# Nanobody substitutions against a DUF6378 domain-containing protein

The target is a bacterial DUF6378 domain-containing protein: MNAPEIANKAAELVGGDRAESHGDMHQHFAHVAALWSAYLKLEQPMSVADVPHMMALLKIARTKSGSINVDDWIDGAGYLACAGEVSTKEYRR

The starting nanobody, numbered sequentially rather than by an antibody scheme: QVQLVESGGGLVQAGGSLRLSCAASGFTFPPLLVYWYRQAPGKEREWVAAIVLPSGFTRYADSVKGRFTISRDNAKNTVYLQMNSLKPEDTAVYYCNVISEDGYGYGKGYWGQGTQVTVSA

The two are predicted to dock like this:
Amino acid sequence: MNAPEIANKAAELVGGDRAESHGDMHQHFAHVAALWSAYLKLEQPMSVADVPHMMALLKIARTKSGSINVDDWIDGAGYLACAGEVSTKEYRR
Amino acid sequence: QVQLVESGGGLVQAGGSLRLSCAASGFTFPPLLVYWYRQAPGKEREWVAAIVLPSGFTRYADSVKGRFTISRDNAKNTVYLQMNSLKPEDTAVYYCNVISEDGYGYGKGYWGQGTQVTVSA
Repeated sequence: MNAPEIANKAAELVGGDRAESHGDMHQHFAHVAALWSAYLKLEQPMSVADVPHMMALLKIARTKSGSINVDDWIDGAGYLACAGEVSTKEYRR
Repeated sequence: QVQLVESGGGLVQAGGSLRLSCAASGFTFPPLLVYWYRQAPGKEREWVAAIVLPSGFTRYADSVKGRFTISRDNAKNTVYLQMNSLKPEDTAVYYCNVISEDGYGYGKGYWGQGTQVTVSA
């Protein structure tokens, strides 16, 4: 699978899973950020974008597992796209 | 504008109980996370407890676990700290730290003025 094919698969996955509004995804990541911040006792809490960034890092780590599974790169690219959306779109409510 | 009102502090005998309140208003975005901290004279500020407001998930410092309970009333925008079996070592100013996002996906913390808790031997 070449790089454009991987990028297109990530777009299909994120688009299909993200038929809901931008606010729903933002609220879910904000809730996860609060949960992870409390778990780690962070005085400076995680940002909303930290959540999909950390999920992307998980997918990168899986690529080092000794088995090649292209879904790890597809999912990693998808999480970076989510991180980009929450970082660049204005959220008001 | 954001307002935090802490209350419920006072003087109590060892073994007694107090209930602290942290009432929040004026937030643009709903608060997501509340911490309680405490600071005794001449000591560093110490984390005590946390609650995640949407889910009710809670966490406690080892020194208070089993004696303190953090809870919420989301309809009143108020967080409580029930303090039971109080010890002289619990004497401190208690602060709530209310965290909401700033509209750009970053957390912003707001601090109350603190409420004094004094536990006599």

All complexes here are computed models, and the binding outcomes drawn from them are predictions, not measurements.

## CDR1 and CDR2 at the target surface

The first candidate carries F29I in CDR1, and predicted binding is stronger. The phenylalanine lay against target Y91 and R92, whereas isoleucine keeps only Y91. Meanwhile, in CDR3, G103 gains a backbone hydrogen bond to target Y91, and Y104 gains contact with target T88 and K89. The smaller side chain may let CDR3 settle against this stretch. This becomes the working design.

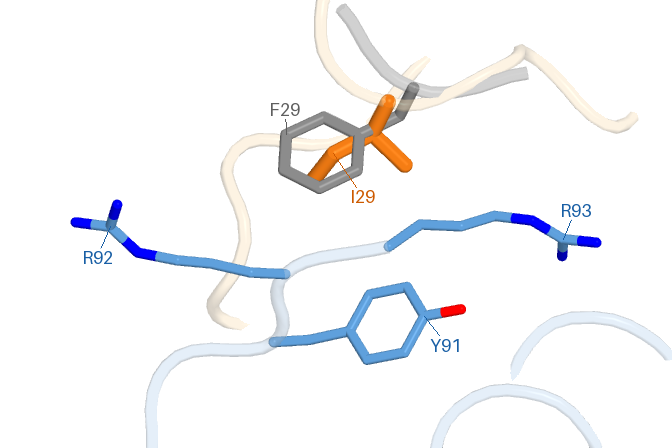
F29I beside target Y91, R92 and R93, with the old side chain gray, the new one orange and target residues blue. The close-ups each come from a single predicted structure, whose polar contacts are dashed; the text follows the consensus of the predictions, so the two can differ.

S55D, in CDR2, leaves the ranking about the same. Aspartate hydrogen-bonds to target H31 just as serine did, so either small polar group seems to serve. The working design keeps serine.

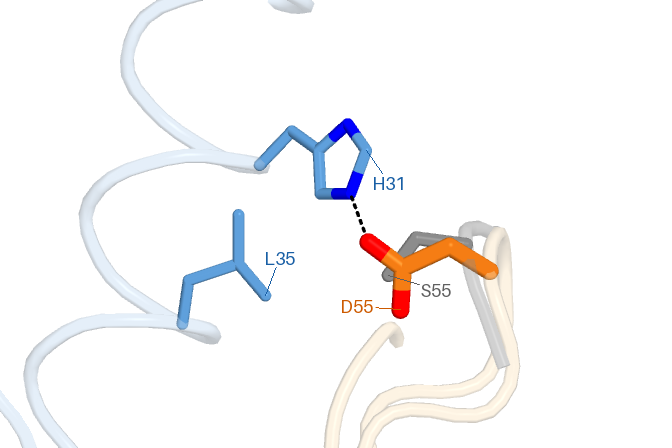
S55D with target H31 and L35.

## CDR3 and the CDR1 tyrosine

With Y104F, the candidate ranks far worse. The tyrosine rested along target T88, K89 and E90, and the variant cannot be placed reliably on the target. Only a hydroxyl is removed, which suggests that it matters, although the contacts show no hydrogen bond to explain the loss.

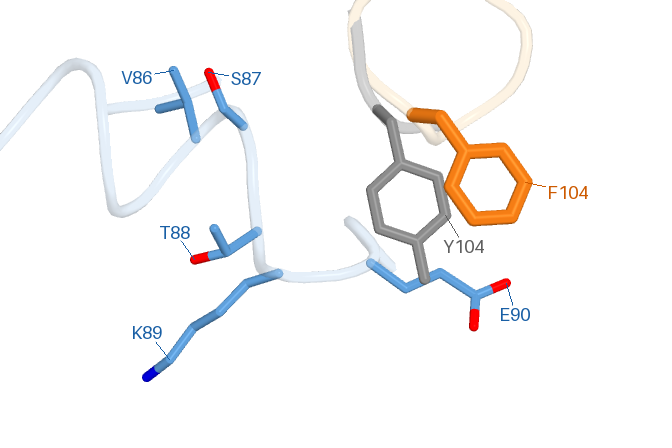
Y104F with target residues V86 through E90.

Y35V, in CDR1, is predicted to impair binding. The tyrosine hydrogen-bonded to the backbone of target S37 and L42 and leaned on L42. Valine, short and nonpolar, makes no consistent contact, and binder I29 also loses target Y91.

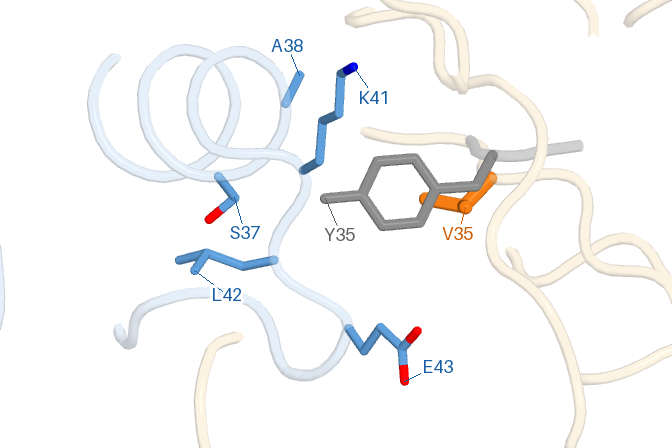
Y35V with target S37, A38, K41, L42 and E43.

Y35F ranks worse too. The ring still touches target L42 and now meets A38, but the backbone hydrogen bonds disappear with the hydroxyl. Taken with valine, this suggests that the site needs a polar tip as well as reach. Y35 stays.

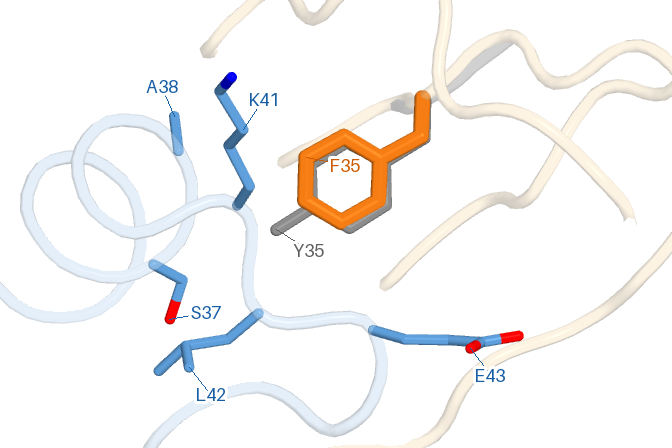
Y35F with target S37, A38, K41, L42 and E43.

When P54H, Y104D and G105F are combined, the modelled interface deteriorates sharply. In the working design, P54 touches target H31, Y104 lies along target T88 to E90, and G105 pairs backbone to backbone with target V48. No dependable arrangement emerges for the variant, and the blame cannot be assigned to one substitution.

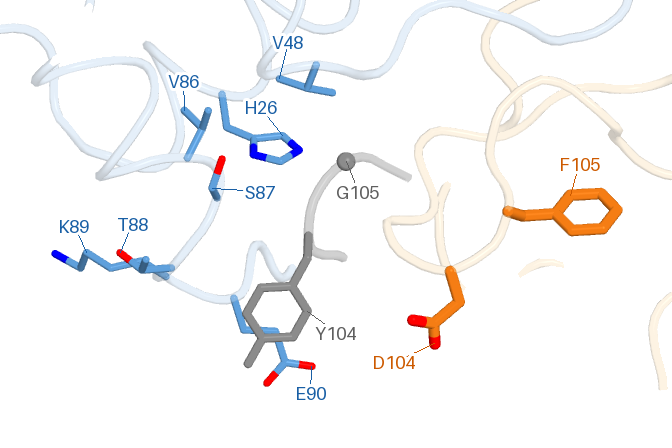
G105F and Y104D laid onto the earlier design's pose, with target H26, V48 and V86 through E90.

G105V alone ranks far lower, again without a trustworthy placement. Glycine's hydrogen bond to target V48 requires the main chains to approach closely. A branched side chain could obstruct that approach or disfavor the loop shape that allows it.

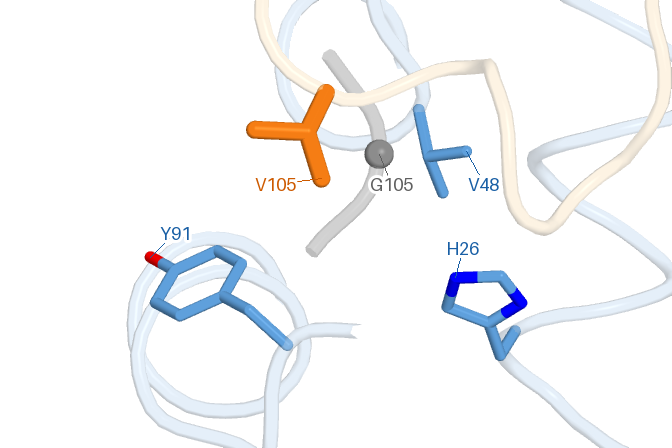
G105V with target H26, V48 and Y91.

The next candidate joins I29Y, Y104N and G105A, and predicted binding is much weaker. It alters the residues that meet target Y91, T88 to E90, and V48, and yields no convincing complex. This fits the sensitivity of binder positions 104 and 105, but does not show whether alanine alone would be tolerated.

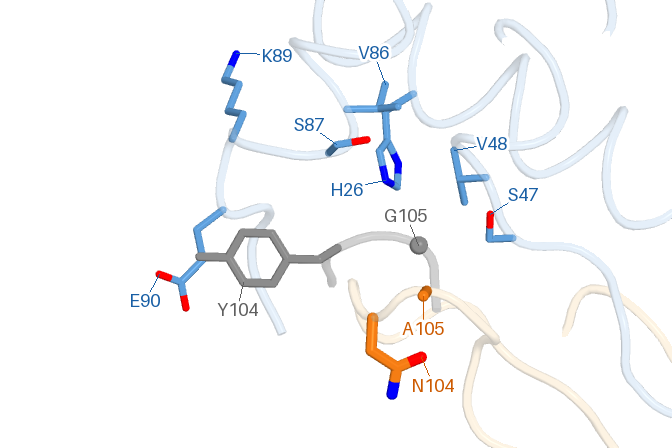
G105A and Y104N with target H26, S47, V48, V86, S87, K89 and E90.

## Around target K41, P45 and H31

R59E, in CDR2, is predicted to improve binding. Arginine hydrogen-bonded to the backbone of target Y39 and touched Y39 and K41, but held its positive charge close to that lysine. Glutamate gives up those contacts and sits against target A38. No salt bridge appears, so relief of repulsion is the likelier explanation. Binder Y35 loses its hydrogen bond to target S37 while gaining contact with E43. The working design now carries F29I and R59E.

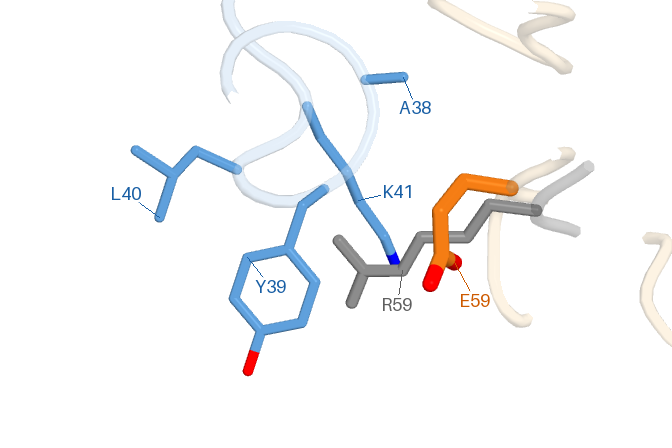
R59E with target A38, Y39, L40 and K41.

G107V, in CDR3, makes no appreciable difference to the ranking. Glycine had no consistent target contact, and valine only grazes target P45, M46 and S47, while binder Y106 loses S47. The small gain and loss may cancel, and the substitution is not adopted here.

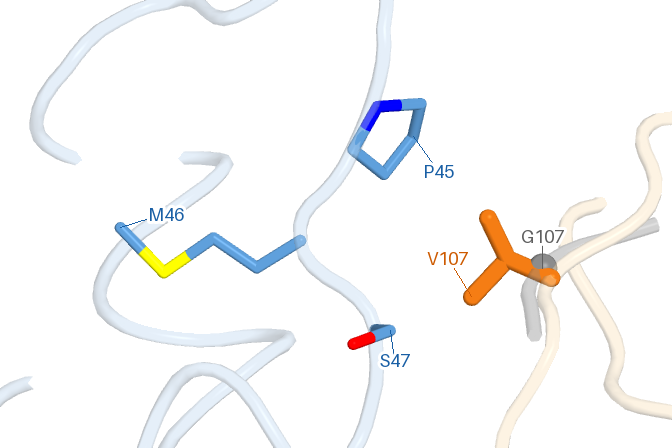
G107V with target P45, M46 and S47.

With P54E, in CDR2, predicted binding is weaker. Glutamate touches target H31 as proline did, without adding a hydrogen bond. Elsewhere, binder I29, L33 and Y106 lose target Y91, A34 and S47, respectively. Replacing the rigid proline may shift how the nanobody sits, with nothing here to compensate.

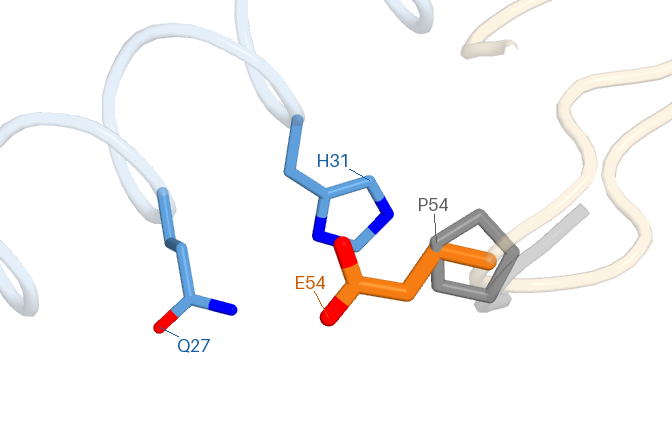
P54E with target Q27 and H31.

## The CDR1 side chains

I29L ranks far worse. Leucine touches target R92 instead of Y91, and binder Y104 loses target T88 and K89. Both phenylalanine and leucine at position 29 thus reach R92 and leave Y104 less engaged. Since leucine and isoleucine are the same size, shape seems to matter more than bulk alone, perhaps through isoleucine's branch near the backbone.

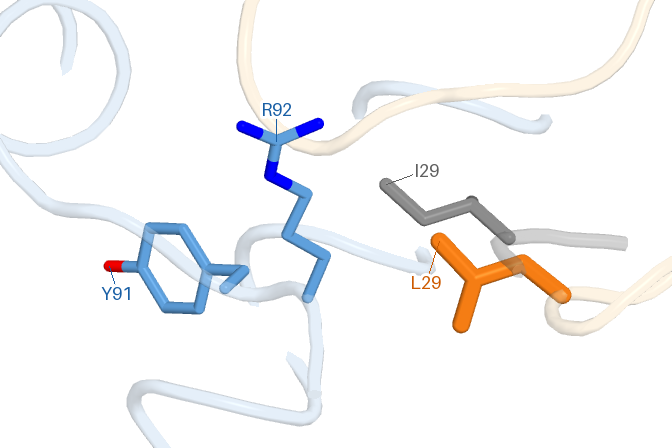
I29L with target Y91 and R92.

Together, P30R, L33Y and Y106H are predicted to impair binding severely. The original residues met target R93, A34 and P45, and S47, respectively, and the variant finds no reliable position. An arginine near target R93 and a larger ring at binder position 33 are both plausible liabilities, but this candidate cannot separate them.

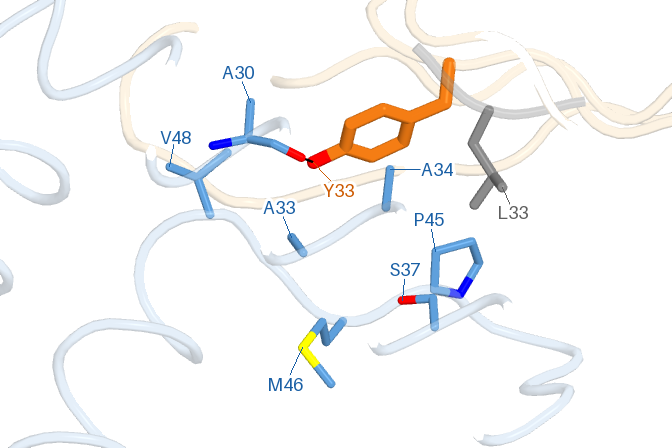
L33Y with target A30, A33, A34, S37, P45, M46 and V48.

L33F by itself ranks far lower, leaving the docking uncertain. Leucine fitted against target A34 and P45, a small nonpolar patch. Phenylalanine is also hydrophobic, so its broad, rigid ring is the likely difficulty, as tyrosine's may have been. The working design retains L33.

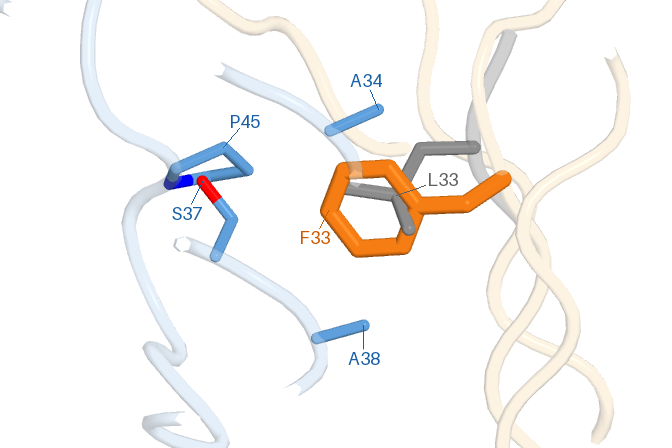
L33F with target A34, S37, A38 and P45.

## CDR2 and the far end of CDR3

With P54E, Y106K and G107V together, the modelled interface improves. E54 keeps target H31 and now hydrogen-bonds to target Q27. K106 has no lasting contact where tyrosine touched target S47, while V107 settles against target P45 and M46, a suitable surface for a small hydrophobe. Binder S55 adds packing against target H31, and Y104 reaches target S87.

Alone, P54E ranked worse and G107V was neutral, while Y106K is untested by itself. Removing the tyrosine might let valine seat more closely, but the credit belongs to the combination. All three enter the working design.

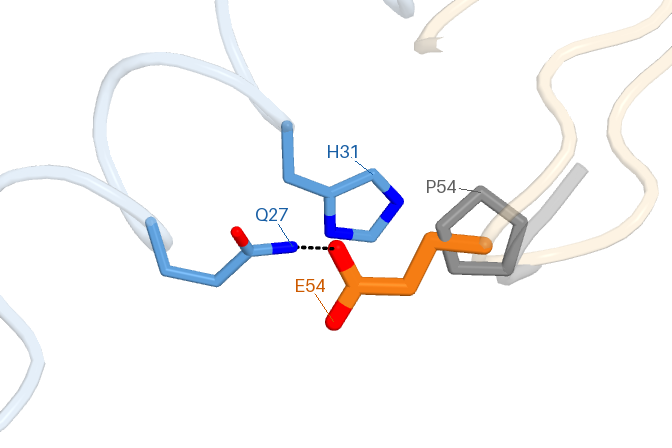
P54E with target Q27 and H31.

A candidate with L33D, E59M and V107K ranks far worse, and no credible complex is obtained. It puts charges where binder L33 and V107 met the nonpolar surface of target P45 and M46, and removes the acidic side chain beside target A38. Burying those new charges could be costly, though no substitution is isolated.

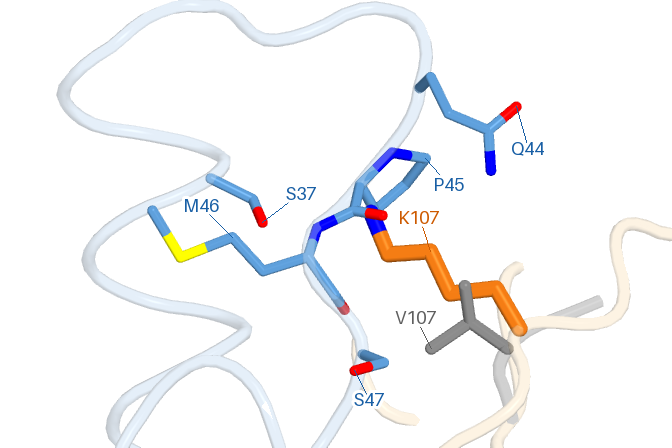
V107K laid onto the earlier design's pose, with target S37, Q44, P45, M46 and S47.

## The whole interface

The best design overall carries F29I, P54E, R59E, Y106K and G107V. It ranks far better than the starting nanobody, and its interface is modelled with confidence.

Its sequence is: QVQLVESGGGLVQAGGSLRLSCAASGFTIPPLLVYWYRQAPGKEREWVAAIVLESGFTEYADSVKGRFTISRDNAKNTVYLQMNSLKPEDTAVYYCNVISEDGYGKVKGYWGQGTQVTVSA

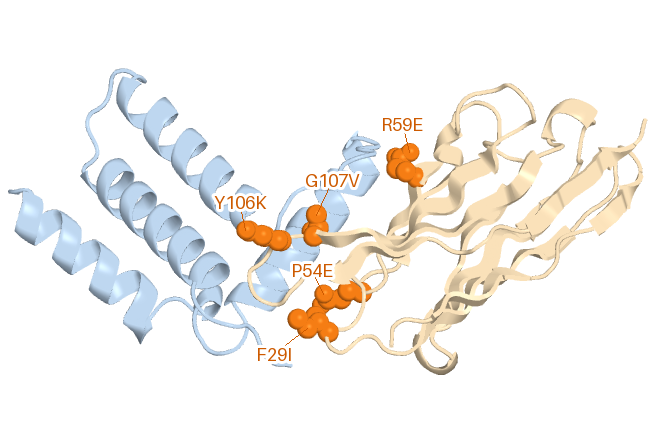
The final complex, with the target pale blue, the binder pale orange and side chains that differ from the start shown as orange spheres.

The predictions favor a CDR3 that lies close against the target, with G103 and G105 making backbone hydrogen bonds to target Y91 and V48, and Y104 lying along target S87 to E90. Position 105 appears to need glycine, and position 104 the complete tyrosine. In CDR1, they favor Y35 for its hydrogen bond to the backbone of target L42, leucine at 33 against target P45, and isoleucine at 29. That isoleucine may act indirectly, since it has no steady contact in the final model.

In CDR2, nonpolar V52 and F57 cover target A34, L35, A38 and Y39, although neither was varied. Serine or aspartate at 55 serves target H31, and glutamate is preferred to arginine at 59, near target K41. E54 and V107 are favored only as part of the set with K106.

The models argue against an aromatic ring at binder position 33, leucine at 29, bulk at 105 and loss of the hydroxyl at 35 or 104. They also suggest avoiding positive charge beside target K41 and, less certainly, charges against target P45 and M46.